Researcher: The target is a Pseudomonas head-tail joining protein: MALDFNSLLHGPVARIFGEQGQGAKALPLYTPPGGAAFEVDGVFDSAYVSLELLDGTTSSTLENTFGAALSAFQVKPVQNGMITIPRLGNTYYVRDVQPDGHGWVLLKLIKK

The starting binder is a nanobody, numbered sequentially rather than by an antibody scheme: EVQLVESGGGLVQAGGSLRLSCVASGITLSRTLTAWYRQPPGNERDWVATIFKDKTNYADSVKGRFTVSRDNAKNTLYLQMNSLEPEDTATYYCWDARETIWGQGTLVTVSS

Predicted structure:
Amino acid sequence: MALDFNSLLHGPVARIFGEQGQGAKALPLYTPPGGAAFEVDGVFDSAYVSLELLDGTTSSTLENTFGAALSAFQVKPVQNGMITIPRLGNTYYVRDVQPDGHGWVLLKLIKK
Amino acid sequence: EVQLVESGGGLVQAGGSLRLSCVASGITLSRTLTAWYRQPPGNERDWVATIFKDKTNYADSVKGRFTVSRDNAKNTLYLQMNSLEPEDTATYYCWDARETIWGQGTLVTVSS
Repeated sequence: MALDFNSLLHGPVARIFGEQGQGAKALPLYTPPGGAAFEVDGVFDSAYVSLELLDGTTSSTLENTFGAALSAFQVKPVQNGMITIPRLGNTYYVRDVQPDGHGWVLLKLIKK
Repeated sequence: EVQLVESGGGLVQAGGSLRLSCVASGITLSRTLTAWYRQPPGNERDWVATIFKDKTNYADSVKGRFTVSRDNAKNTLYLQMNSLEPEDTATYYCWDARETIWGQGTLVTVSS
């Protein structure tokens, strides 16, 4: 499938701030459910978020995310795929997939 | 709700300066990758500058003239634009990679 360069709007962000651009020695991997892993560079990030619980109280929890150009995925990323971050020695399940509509996709992650 | 609201655009003569603001609510900018993009009239949206934690980077066309910064107390991203050229005329957008959200844009017109 030919790469559409117009879908690379976020290409500089992924290149500069992705794992490789930040000095990591190995690229992240995406593993589709039941499929073979392939390299996808992107921005791994951790941030605390507030979650409203069923009883109306709130909790603060660490949320891990992986953002990348959607075109960097050989197959569309989906829930229950996996992201491996070699720099951290961790593998995560994809809990949610959020595109921006302009060629970026954010994967919300749960540590394996 | 998560919102990004840009302001500070306007008409300026070549060689002039403007400072754009992007006020965020519902997210904490100090913990996210945030960027400025611009869309010149009749052209595609282009990357301008990014700030992620303590790191910044710029498109070559604006390096040395534009500075991205963040005021954590005000949860506000800034773009200081100096030595403006007519080619800088565009709608400027704030973008957040973690929430995959765009602002509505602020128009900058640079007259020769």

Where does it sit?

Modeller: It covers a helical stretch of the target carrying H10, V13 and F17, and neighbouring strands carrying V43, D45 and W104. All structures and binding outcomes here are computed, not measured.

Researcher: Is it true that T50→S + K55→V would leave binding unaffected?

Modeller: No, predicted binding rises sharply, making this the baseline. In CDR2, S50 keeps threonine's contact with target F17, while V55 gives up lysine's hydrogen bond to target Q22 to lie against F17 too. Binder K53 gains a salt bridge to target D45. Valine plausibly suits the aromatic ring, though neither change is tested alone.

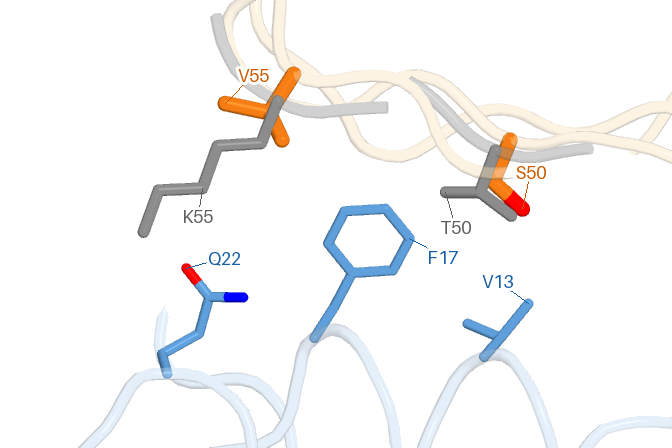
T50→S + K55→V near target V13, F17 and Q22, with old side chains gray, new ones orange and target residues blue. The close-ups each come from a single predicted structure, whose polar contacts are dashed; a bond that most other predictions lack is treated as absent in the text.

Researcher: Does T32→H + S50→T + N57→H weaken the interaction?

Modeller: No, the modelled interaction tightens, and all three carry forward. H32 in CDR1 has no stable target contact, the restored T50 still meets target F17, and H57 covers target I16 and F17 as asparagine does. These contacts do not explain the gain.

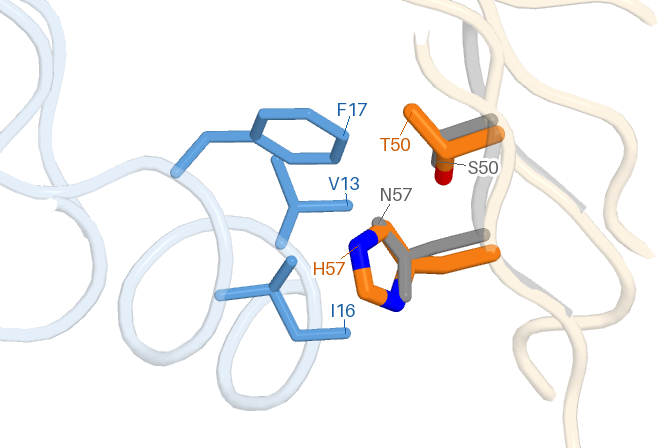
N57→H + S50→T near target V13, I16 and F17.

Researcher: Is L33→I + K53→H + W95→L likely to harm binding?

Modeller: Yes, severely in the prediction, so the baseline stays. There, L33 touches target V13, F17 and V43, K53 only grazes target D45, and W95 in CDR3 lies against target H10, V13 and W104 while hydrogen-bonding to D100. The variant has no reliable placement. Leucine lacks tryptophan's broad ring and hydrogen-bond donor, which may contribute.

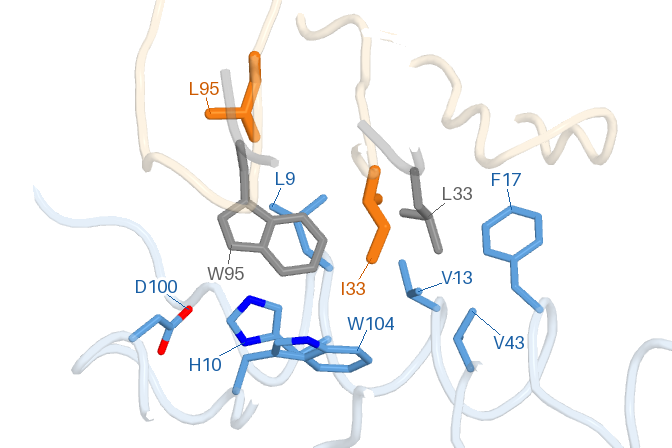
L33→I + W95→L near target H10, V13, F17, D100 and W104.

Researcher: Would L29→F + R98→V leave binding unchanged?

Modeller: No, predicted binding rises, and this becomes the baseline. Neither residue at binder position 29 holds a target contact. In CDR3, V98 trades arginine's salt bridges with target D45 and E63 for nonpolar contact with A47. Binder H32 and E99 gain hydrogen bonds to the target backbone at Y48 and S50 respectively, and L33 reaches target W104. A smaller side chain may let the loops settle closer.

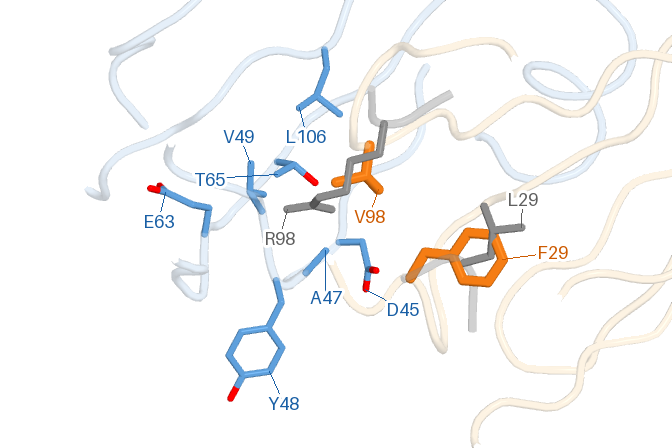
R98→V + L29→F with target D45, A47, Y48 and E63.

Researcher: Does I27→D + T100→E weaken the interaction?

Modeller: Yes, the computed interaction weakens greatly, and both are dropped. In the baseline, I27 in CDR1 grazes target S50, while T100 in CDR3 hydrogen-bonds to target Q98 and rests against P99 and D100. The variant cannot be placed with confidence. Repulsion between glutamate and target D100 is one possible cause.

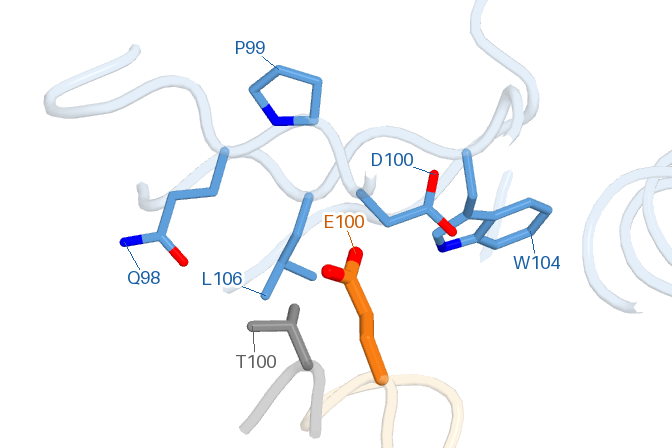
T100→E near target Q98, P99 and D100.

Researcher: Is I27→F + L33→Y likely to be harmful?

Modeller: Yes, it is predicted to be very harmful, with no dependable pose. Baseline I27 is peripheral, but L33 nestles among target V13, F17, V43 and W104. Tyrosine may be too large for that hydrophobic space.

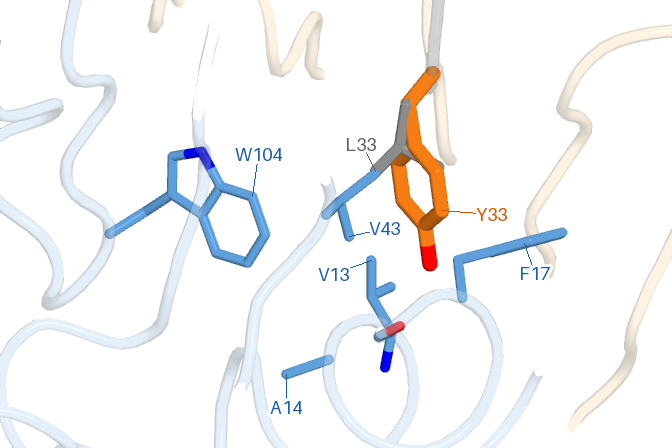
L33→Y, laid onto the baseline pose, near target V13, F17, V43 and W104.

Researcher: Is it true that L33→G + F52→R + A97→G would leave binding unaffected?

Modeller: No, predicted binding drops steeply, and no clear pose emerges. The glycines remove the side chains with which L33 and A97 meet target W104. Arginine puts a charge where F52 covers target F17, V43 and D45. Losing so much nonpolar contact probably matters.

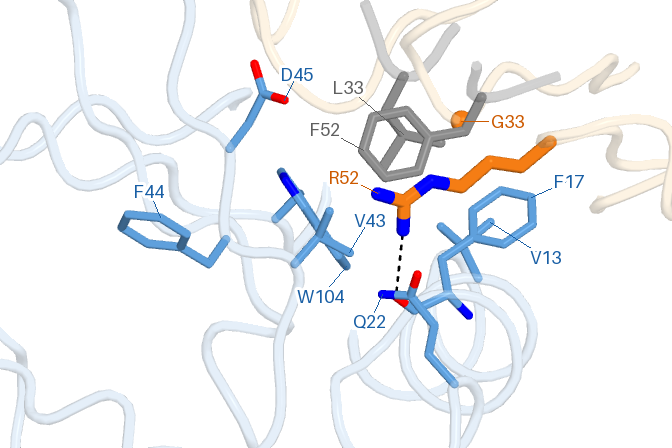
F52→R + L33→G near target F17, V43, D45 and W104.

Researcher: Does R31→T + T50→A weaken the interaction?

Modeller: No, the modelled interaction is essentially unaffected, and the baseline stands. Binder position 31 only brushes the target around D45 either way. A50 still touches target F17, suggesting that threonine's hydroxyl is dispensable.

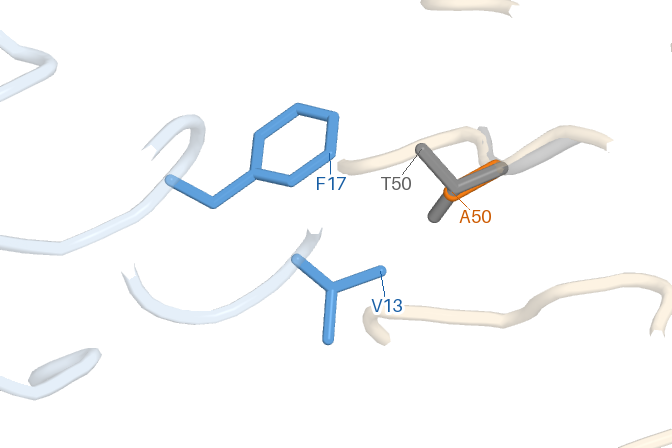
T50→A near target V13 and F17.

Researcher: Is I27→V + T50→G + E99→R likely to harm binding?

Modeller: Yes, predicted binding is weaker. V27 stays peripheral, and G50 scarcely reaches target F17. Baseline E99 in CDR3 hydrogen-bonds to target S50 and, through its backbone, Q98, whereas arginine merely skims V49 and S50. Binder H32 and K53 also lose their polar links, so the cost may be spread across the interface.

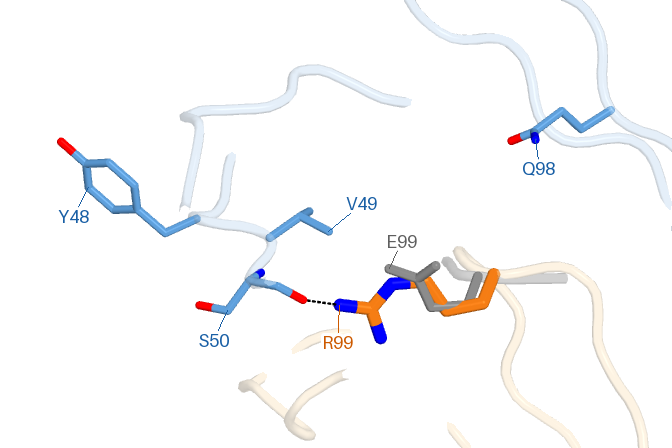
E99→R near target Y48, V49, S50 and Q98.

Researcher: Would F52→L + T100→R leave binding as it is?

Modeller: No, computed binding falls sharply. L52 keeps target F17 but loses V43 and D45. R100 retains threonine's partners and adds target L106, yet binder H32, K53 and V98 lose their holds on target Y48, D45 and A47 respectively. The binder seems to loosen along that strand.

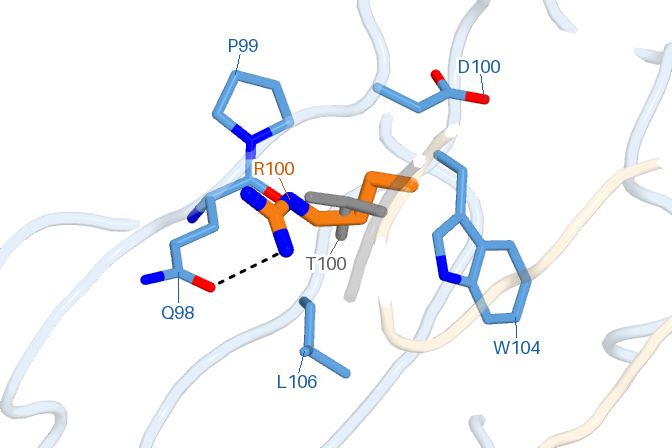
T100→R near target Q98, D100 and L106.

Researcher: Does K53→N + W95→D weaken the interaction?

Modeller: Yes, drastically in the prediction, leaving no trustworthy pose. Neutral asparagine cannot reproduce K53's salt bridge to target D45. Aspartate removes W95's ring from target H10, V13 and W104 and would put a negative charge near D100. Either change could be costly.

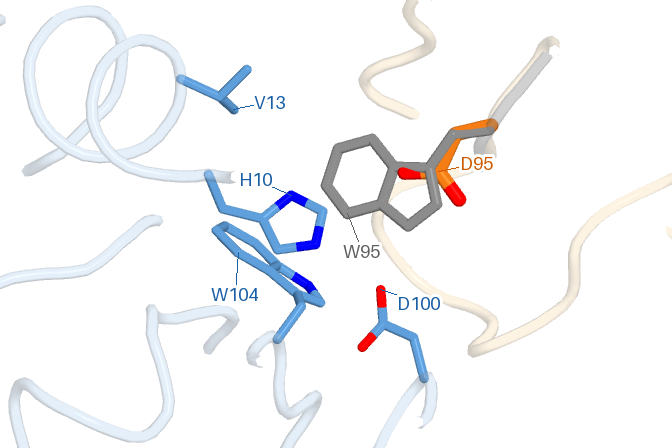
W95→D, laid onto the baseline pose, near target H10, V13, D100 and W104.

Researcher: Is H57→W + T100→L likely to be harmful?

Modeller: Yes, a large loss is predicted. W57 keeps histidine's contacts with target I16 and F17. L100 adds target L106 but, lacking a hydroxyl, loses the hydrogen bond to Q98. Binder L33 loses contact with target W104, A97 its backbone bond to that residue, and W95 its contact with target V13. The added bulk may disturb the central fit.

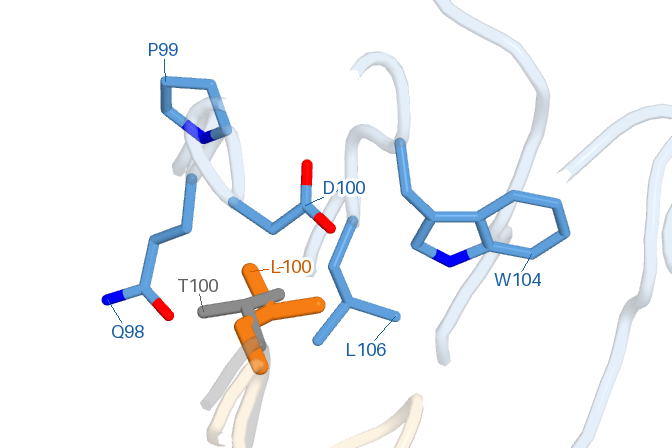
T100→L near target Q98, W104 and L106.

Researcher: Is it true that H32→S + T100→N would leave binding unaffected?

Modeller: No, expected binding drops greatly, and the placement becomes uncertain. Serine may be too short for H32's bond to the backbone of target Y48. Asparagine, though polar, may not match threonine's fit against target Q98, P99 and D100.

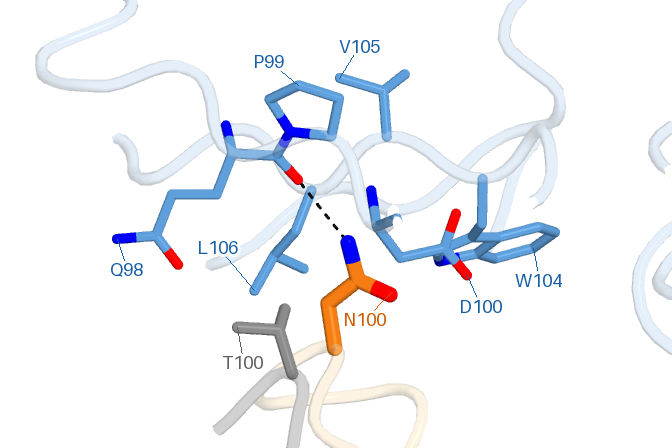
T100→N near target Q98, P99 and D100.

Researcher: Does L33→I + T50→N weaken the interaction?

Modeller: Yes, the modelled interaction is much weaker, and the binder shifts. I33 keeps target F17 and V43 but loses V13 and W104, while N50 touches target V13 as well as F17. Binder F52 leaves target V43 and D45. Isoleucine branches closer to the backbone than leucine, so shape may matter, although the polar asparagine could also be responsible.

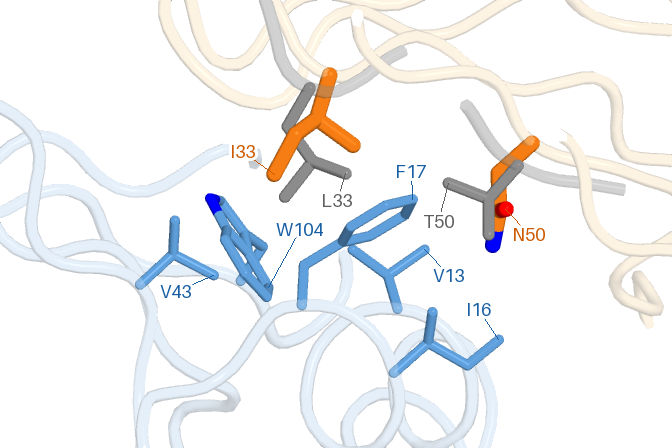
L33→I + T50→N near target V13, F17, V43 and W104.

Researcher: Is F52→M + V55→E likely to harm binding?

Modeller: No, it is predicted to be neutral, so the baseline remains. M52 preserves phenylalanine's contacts with target F17, V43 and D45. E55 still lies against target F17 and adds a hydrogen bond to Q22. In this pairing, a flexible nonpolar chain can apparently replace the ring.

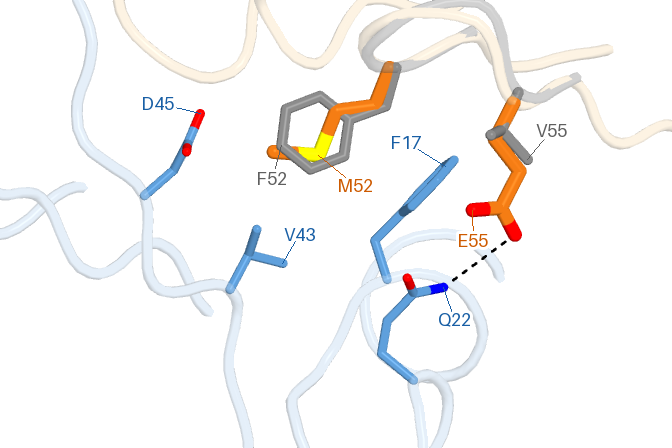
F52→M + V55→E near target F17, Q22, V43 and D45.

Researcher: Would F52→K + E99→K leave binding unchanged?

Modeller: No, predicted binding drops. K52 keeps target F17 and forms a salt bridge with D45, but loses V43, and binder K53's own bridge disappears. K99 has none of glutamate's bonds to target S50 and Q98. The new charge pair seems only to replace an existing one.

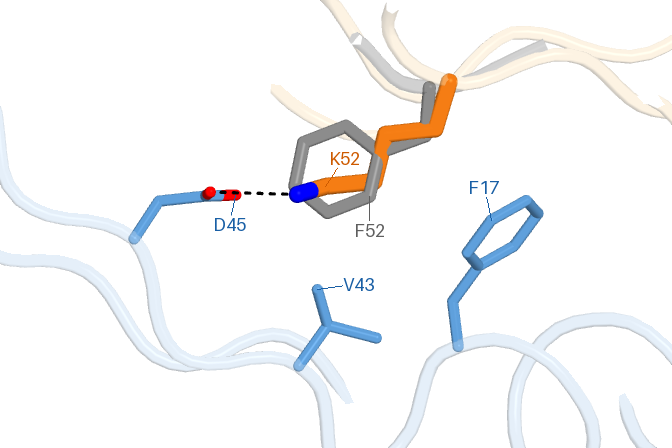
F52→K near target F17, V43 and D45.

Researcher: Does G26→D + I27→K + W95→F weaken the interaction?

Modeller: Yes, computed binding is far weaker, with no convincing pose. Baseline G26 and I27 only skim target T58 and S50. Phenylalanine is aromatic but smaller than W95 and cannot donate its hydrogen bond to target D100. That may matter, though the new CDR1 charges cloud the inference.

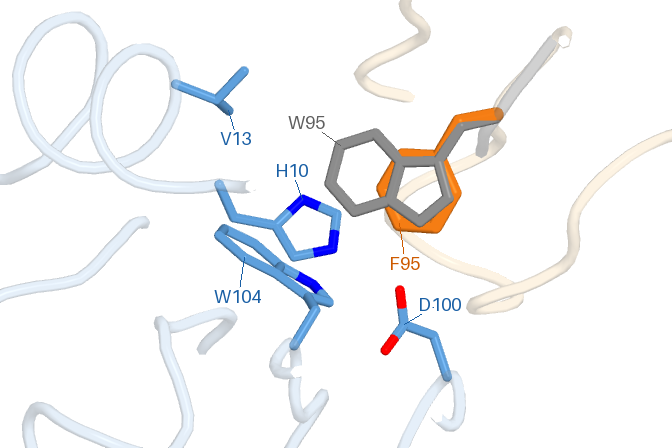
W95→F, laid onto the baseline pose, near target H10, V13, D100 and W104.

Researcher: Is F52→H + T100→S likely to be harmful?

Modeller: Yes, predicted binding suffers heavily. H52 keeps target F17 and hydrogen-bonds to D45, but loses V43. S100 bonds to the target backbone at Q98 and D100, but loses P99. New hydrogen bonds apparently fail to make up for lost nonpolar contact.

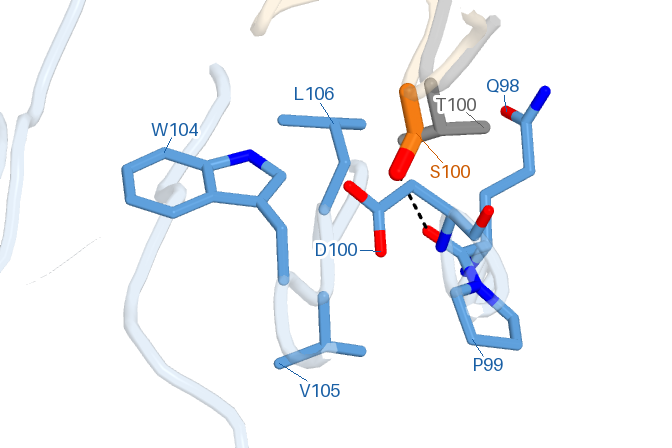
T100→S near target Q98, P99 and D100.

Researcher: Which design comes out best overall?

Modeller: The one carrying L29→F + T32→H + K55→V + N57→H + R98→V, which has a confident modelled interface and is predicted to bind far better than the start: EVQLVESGGGLVQAGGSLRLSCVASGITFSRHLTAWYRQPPGNERDWVATIFKDVTHYADSVKGRFTVSRDNAKNTLYLQMNSLEPEDTATYYCWDAVETIWGQGTLVTVSS

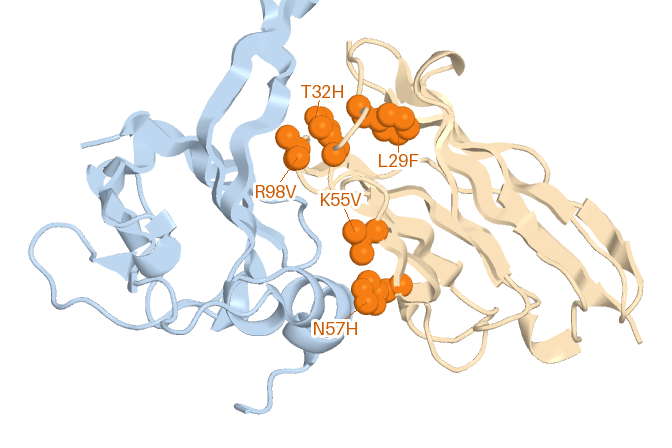
The final complex, with the target pale blue, the binder pale orange and side chains differing from the start as orange spheres.

Researcher: What does this target want from a binder?

Modeller: The predictions favor close nonpolar cover of target V13, F17, V43 and W104. On the binder, that means leucine at 33, tryptophan at 95, phenylalanine or perhaps methionine at 52, and a small side chain at 50, with V55 and H57 also meeting target F17. Framework Y37, R45, W47 and W102 hold the target's helical stretch but are never varied.

Around that core, they favor binder V98 against target A47, threonine at 100 for both shape and hydrogen bonding, and polar links from binder H32, K53 and E99 to target Y48, D45 and S50 respectively. Because the changes come in groups, each preference is an inference. The predictions argue against replacing binder L33, W95 or T100, putting positive charge at 52 or 99, or trading the core's nonpolar fit for an extra polar bond.